The starting design is a nanobody against the lysozyme inhibitor LprI-like N-terminal domain-containing protein of Roseobacter. Every structure and outcome here comes from computation, not from binding measurements.

Target: MDDRARLSSRIGAYCALILALCSPTSAQDLDCEDPVTQVEMTGCAGLAAEAADADLNAVWKDAIAVARARDATDQSTAPASEDILRGAQRSWIAFRDQACSAEATIARGGTMANQLFLTCLERLTLRRTEDLRLFAMTN

Starting nanobody: DVQLVESGGGLVQPGGSLRLSCAASESIASLPMMAWYRQGPGEQRELVAVITFIENADYADSVKGRFTISRDNAKNMVYLLMSNLRPEDTAVYYCNRNPYAPWGQGTQVTVSS

Predicted structure:
């Protein structure tokens, strides 16, 4: 197992002693352990927001499956649990986008506005993921 | 995964302009960020510009004022308008949503007199 060092990189973060000669992370297109420029900080916030979105989408599949199972045993004429959940998710997406746009106005005219927007997206998405995880619990 | 095809590169004189295009195979409208990277000869790939899905952009200091990133969510396109090009802008240019997603082939930009 081999690793490579970067010429323009700082001494990278080193892994646990288990690998003793853990090399620095090799090709670092974006160094999120120590971003130093605004574009790097924004890029790292975007990466985190995308990871949070991926987690949300995975939990969403579970939540939809639970809603469908409830609908399969529901003999009422009430609106389907899946339809209600989808409506809630659409409203949550609209809220997230507007709330994070509003939060970013704190840095309007400055260099941090995009970073604040993306950090807000991550934060709200993590919260929604936890709420959907609780929804998917059928106890 | 989203497939990405970069195009619009070429040979240009110092001071010239180019417009790079990035075509995505799937919707990019909900992706929090899209970015352009470049890799010069013997260099590591570096982040050049980012744009959020609300179309706010940030740039590396070396290109600020000369490059403009934009996106067209309806067409699943990301663009990089490069002006006042310099020899040090010579690189293969790539678009991506993040550095851990699959890369396209890139497009070569060569700035030479």
């Amino acid at each position: 197992m081999d690793d490579r060092a970067r010429l323009s990189s700082r001494i990278g973060a080193y892994c646990a002693l288990i690998l003793a000669l853990c090399s620095p992370t090799s090709a670092q297109d974006l160094d999120c352990e120590d971003p130093v420029t605004q574009v790097e900080m924004t890029g790292c916030a975007g990466l985190a927001a995308e990871a949070a979105d991926a987690d949300l989408n995975a939990v969403w599949k579970d939540a939809i499956a639970v809603a469908r199972a409830r609908d399969a045993t529901d003999q009422s004429t009430a609106p389907a649990s899946e339809d209600i959940l989808r409506g809630a998710q659409r409203s949550w997406i609209a809220f997230r986008d507007q709330a994070c746009s509003a939060e970013a106005t704190i840095a309007r005219g400055g260099t941090m506005a995009n970073q604040l927007f993306l950090t807000c997206l991550e934060r709200l998405t993590l919260r929604r993921t936890e709420d959907l995880r609780l929804f998917a619990m059928t106890n | 995964d989203v497939q990405l095809v970069e195009s619009g590169g070429g040979l240009v004189q110092p001071g010239g302009s180019l417009r790079l295009s990035c075509a995505a195979s799937e919707s990019i409208a909900s992706l929090p960020m899209m970015a352009w990277y470049r890799q010069g000869p013997g260099e590591q790939r570096e982040l050049v510009a980012v744009i959020t899905f609300i179309e706010n952009a940030d740039y590396a200091d070396s290109v600020k004022g000369r490059f403009t990133i934009s996106r067209d969510n309806a067409k699943n396109m990301v663009y990089l308008l490069m002006s006042n090009l310099r020899p040090e802008d010579t690189a293969v240019y790539y678009c991506n949503r993040n550095p851990y997603a699959p890369w396209g082939q890139g497009t070569q930009v060569t700035v030479s007199s």

Numbering is sequential along each chain, rather than by an antibody scheme. The nanobody sits on a largely helical surface. In CDR2, Thr52, Phe53 and Ile54 cover a patch around the target's Phe117, while Asp58 hydrogen-bonds to the target's Thr42 and Asn114. CDR1's Met33 lies over target Gly43 and Gly46, CDR3's Arg97 pairs with target Glu50, and framework Arg45 pairs with target Asp29. Mutations are all in the binder, and each mutant is compared with the template, the best design so far.

The first mutant combines Asp58 to His, Arg97 to His, Asn98 to Arg and Pro99 to Lys. Its predicted effect is to reduce binding sharply. No reliable pose emerges. The replaced residues supplied polar bonds to the target's Thr42, Asn114 and Glu50, but the blame cannot be divided among them.

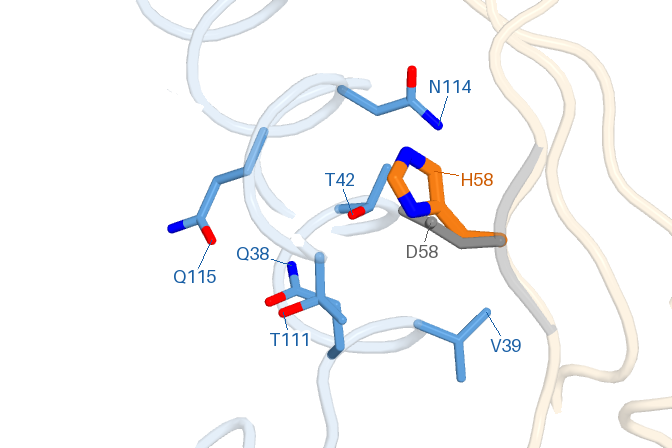
Asp58 to His, overlaid on the template's pose near target Thr42 and Asn114, with the old side chain gray, the new one orange and target residues blue. The close-ups each come from a single predicted structure, whose polar contacts are dashed; some don't hold up in repeat predictions, and the text doesn't count them.

Taken alone, Asp58 to Ala may well bind far less tightly than the template, according to the prediction. The complex cannot be placed confidently. Alanine has no carboxylate to accept hydrogen bonds from the target's Thr42 and Asn114, suggesting that these bonds anchor CDR2.

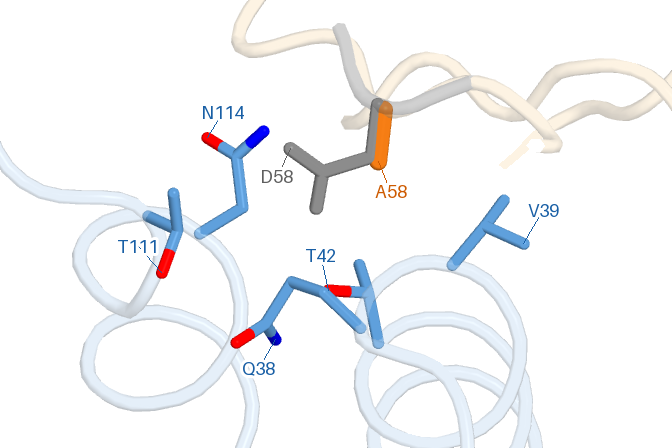
Asp58 to Ala, overlaid near target Val39, Thr42 and Asn114.

With Leu31 to Ser, Thr52 to Val, Asp58 to Trp and Tyr59 to Arg, modelled binding badly underperforms the template, and the pose is uncertain. Leu31 and Tyr59 only grazed the target, whereas Thr52 rested against its Asn114 and Leu118. Losing Asp58 could be explanation enough, though the others may contribute.

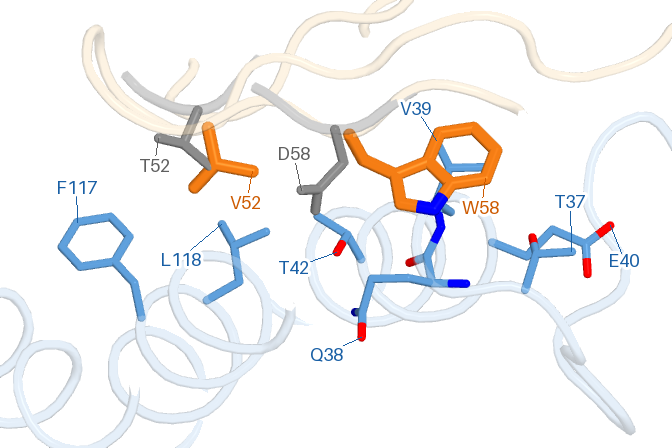
Asp58 to Trp and Thr52 to Val, overlaid near target Val39, Thr42, Phe117 and Leu118.

Pro32 to Ala improves predicted binding and becomes the template. Proline lay against the target's Ala49 and Glu50, while alanine just brushes its Leu118 and Leu121. The binder's Ile54 gains contact with target Ser101 and Ala113, but other CDR2 contacts disappear. The benefit may come from a resettling of the loops; the contacts give no clear cause.

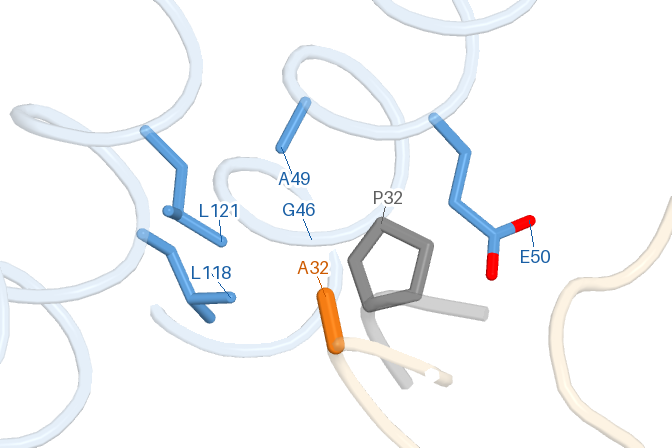
Pro32 to Ala, with target Ala49, Glu50, Leu118 and Leu121.

Asn98 to Ile is expected to bind much less tightly than this template, and yields no dependable pose. Asparagine touched the target's Leu47 and hydrogen-bonded to its Glu50. A branched, nonpolar side chain may fit poorly beside that carboxylate.

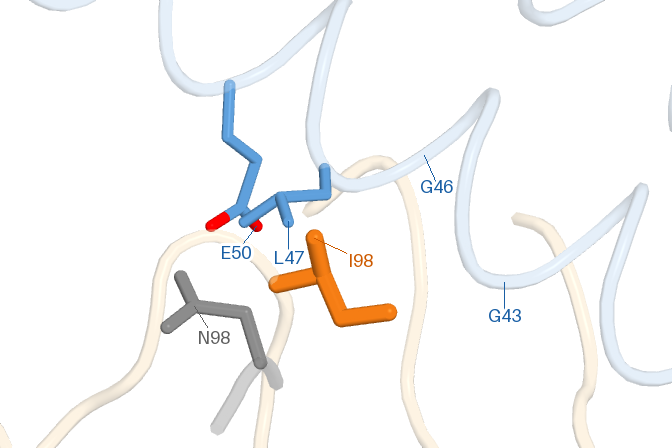
Asn98 to Ile, overlaid near target Leu47 and Glu50.

Combining Ala32 to Gly, Ala57 to Pro, Tyr59 to Pro and Asn98 to His leaves computed binding far behind the template. Its placement is unresolved. Of the original residues, only Asn98 made substantial target contact, but prolines on both sides of Asp58 could distort the backbone that presents it.

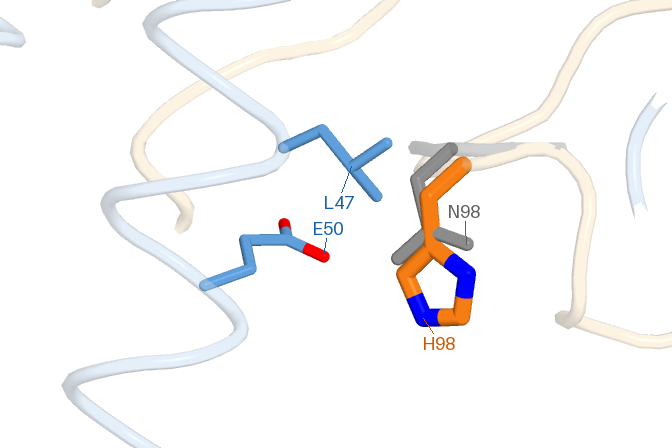
Asn98 to His, overlaid near target Leu47 and Glu50.

Asn98 to His by itself does essentially nothing to predicted binding, so the template stays. Histidine lies against the target's Leu47 and Glu50 without asparagine's hydrogen bond, and the binder's Arg97 loses some contact with Glu50. That hydrogen bond thus seems dispensable, and histidine alone does not explain the previous result.

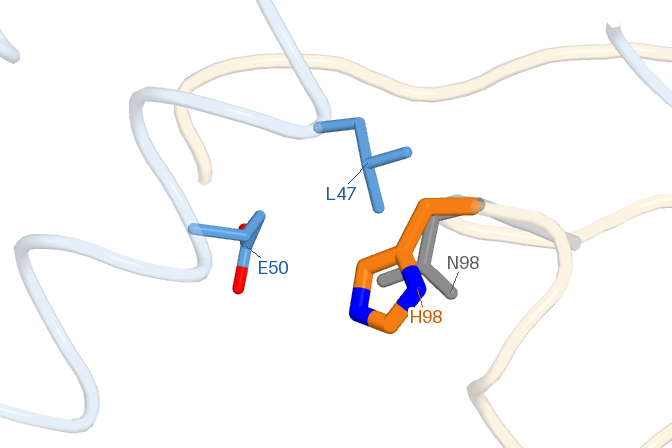
Asn98 to His, with target Leu47 and Glu50.

A mutant carrying Phe53 to Leu, Ile54 to Ser, Asp58 to Tyr and Tyr59 to His is predicted to bind far more weakly, with no trustworthy pose. It trims the hydrophobic cover over the target's Phe117 and removes the Asp58 carboxylate, so the causes cannot be separated.

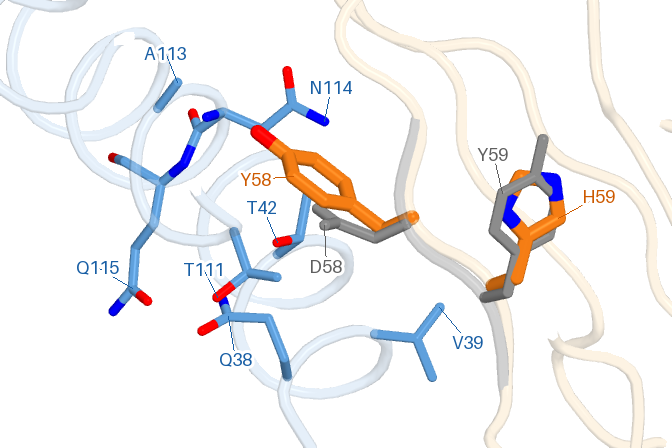
Asp58 to Tyr and Tyr59 to His, overlaid near target Val39, Thr42 and Asn114.

Phe53 to Tyr underperforms the template in modelled binding. The ring still meets the target's Asp97 and Phe117, now reaches Leu121, and hydrogen-bonds to Asp97 through its hydroxyl. However, the binder's Ile54 loses target Ser101 and Ala113, and the hydrogen bonds to target Asn114 are reshuffled. The extra bulk may shift CDR2, costing more than the new bond repays.

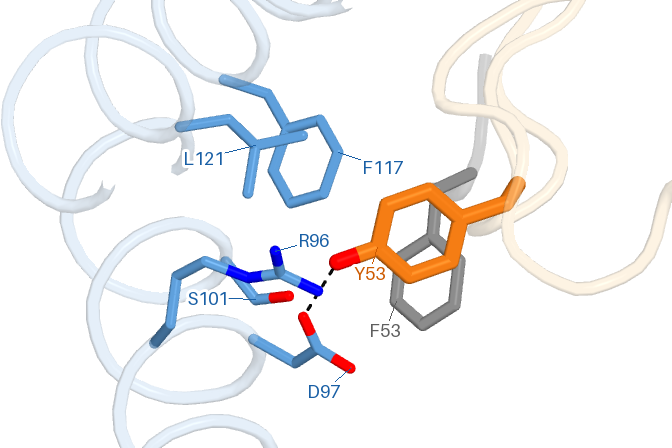
Phe53 to Tyr, with target Asp97, Ser101, Phe117 and Leu121.

Arg97 to Trp reduces predicted binding. Arginine formed a salt bridge with the target's Glu50, which the neutral indole hardly reaches, and the binder's Asn98 also loses contact with target Leu47. Complementary charge appears more useful here than bulk.

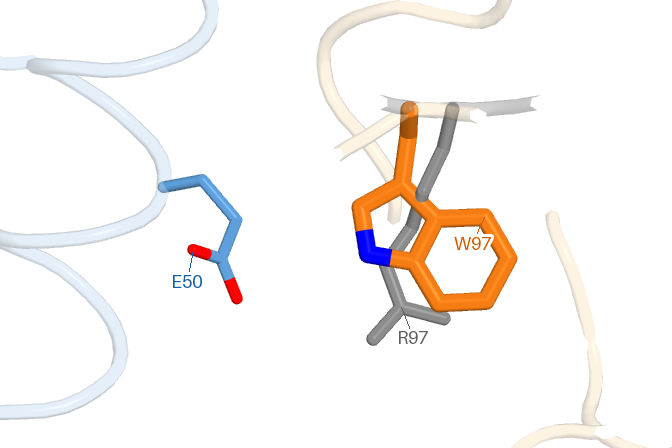
Arg97 to Trp, with target Glu50.

Tyr100 to Asn is expected to bind about as tightly as the template, and is not kept. The tyrosine rested on the target's Leu47, which asparagine only skims, so that aromatic contact probably contributes little.

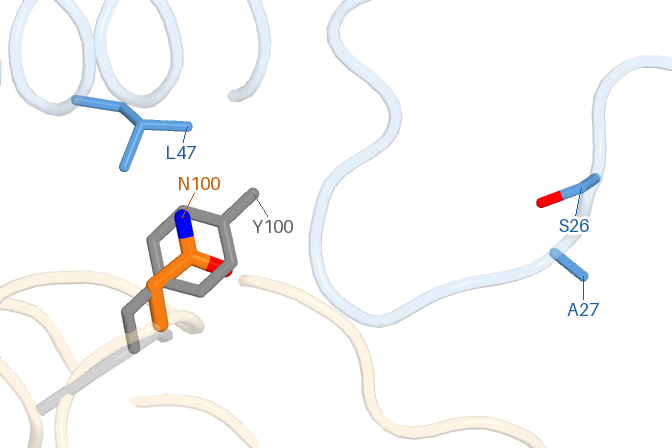
Tyr100 to Asn, with target Ser26, Ala27 and Leu47.

Phe53 to Ser outperforms the template in computed binding and replaces it. The ring's contact with target Asp97 goes, only a light touch on Phe117 remains, and the binder's Ile54 loses target Ala113. These losses do not explain a gain. Together with the tyrosine result, they may mean that a small polar residue sits more comfortably beside Asp97 than a large ring.

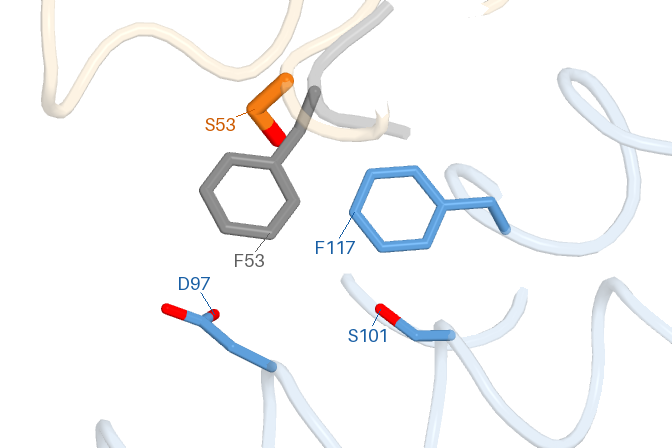
Phe53 to Ser, with target Asp97, Ser101 and Phe117.

Together, Ala32 to Pro, Glu55 to Gly, Asn98 to Ser and Tyr100 to Asp improve predicted binding, and all pass into the template. The restored proline meets the target's Ala49, Glu50, Asp53 and Leu121. Nearby, the binder's Ser30 gains contact with target Ile93 and a backbone hydrogen bond to Arg96, while Met33 reaches target Leu118.

Meanwhile, Ser98 and Asp100 largely give up the target's Leu47, position 55 has no lasting contact before or after, and the binder's Thr52 and Asn56 lose hydrogen bonds to target Asn114. No single mutation can take the credit. Since alanine earlier beat proline, the preference at position 32 may depend on its surroundings.

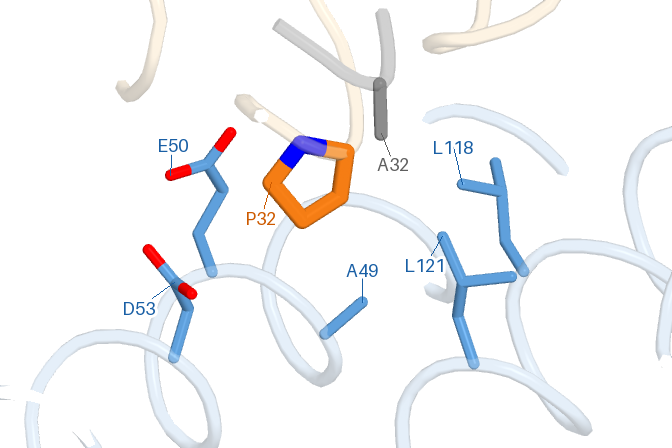
Ala32 to Pro, with target Ala49, Glu50, Asp53 and Leu121.

Leu31 to Glu is predicted to bind much less tightly, and no convincing pose is found. Leucine only bordered the target's Glu50 and Asp53, but a carboxylate there would plausibly be repelled by both. Even a marginal position can be sensitive to charge.

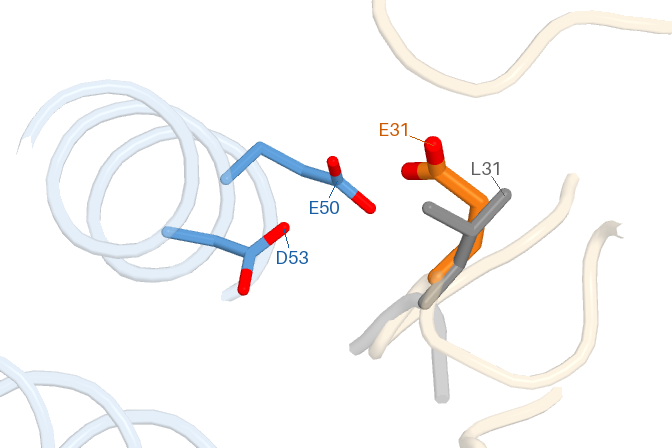
Leu31 to Glu, overlaid near target Glu50 and Asp53.

Met33 to Leu falls far short of the template in modelled binding. Leucine keeps contact with target Gly46 and gains a backbone hydrogen bond to Glu50, but loses Gly43 and Leu118. Glycines leave a shallow hollow on a helix, which flexible methionine probably fills better than shorter, branched leucine.

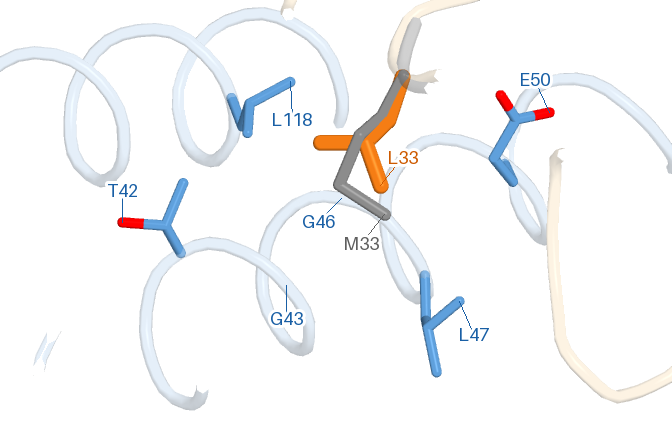
Met33 to Leu, with target Gly43, Gly46, Glu50 and Leu118.

Asp58 to Phe greatly reduces predicted binding and leaves the pose undetermined. The ring might contact the target's Val39, but cannot reproduce the hydrogen bonds to Thr42 and Asn114. With both alanine and phenylalanine faring badly, aspartate's chemistry seems to matter beyond its size.

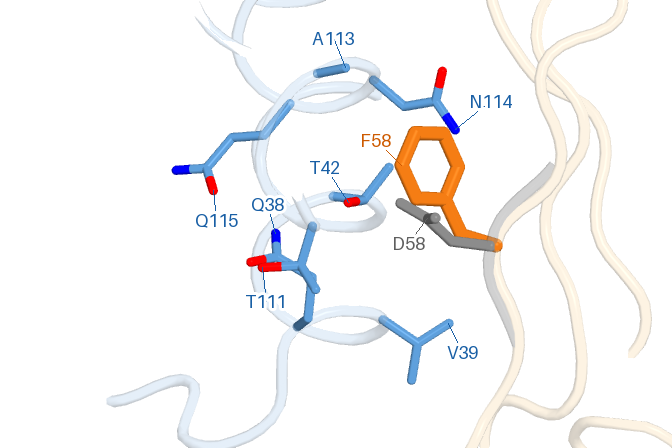
Asp58 to Phe, overlaid near target Val39, Thr42 and Asn114.

The best design overall carries Phe53 to Ser, Glu55 to Gly, Asn98 to Ser and Tyr100 to Asp, with position 32 back at proline. It is predicted to bind far better than the start, with a confidently modelled interface in which Ser53 hydrogen-bonds to the target's Asp97.

Final nanobody: DVQLVESGGGLVQPGGSLRLSCAASESIASLPMMAWYRQGPGEQRELVAVITSIGNADYADSVKGRFTISRDNAKNMVYLLMSNLRPEDTAVYYCNRSPDAPWGQGTQVTVSS

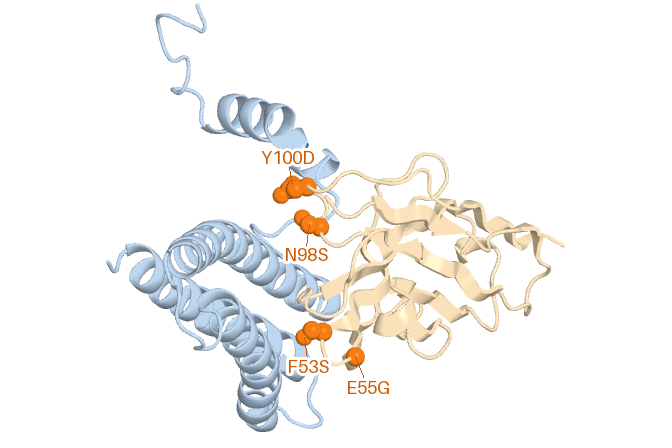
The final complex, with the target pale blue, the binder pale orange and the side chains that differ from the start as orange spheres.

For this target, the predictions favor aspartate at binder position 58, facing target Thr42 and Asn114; methionine at 33, over target Gly43, Gly46 and Leu118; and arginine at 97, paired with target Glu50. They prefer a small polar serine at 53, with Thr52 and Ile54 still covering target Phe117. Framework Tyr37, Arg45 and Trp103 meet target Asp29 in both the starting and final designs, though their importance is untested. Positions 32, 98 and 100 allow more variety. The predictions argue against replacing Asp58, branching the side chain at 33, giving up the charge at 97, or placing tyrosine at 53, isoleucine at 98 or glutamate at 31, beside the target's acidic Glu50 and Asp53.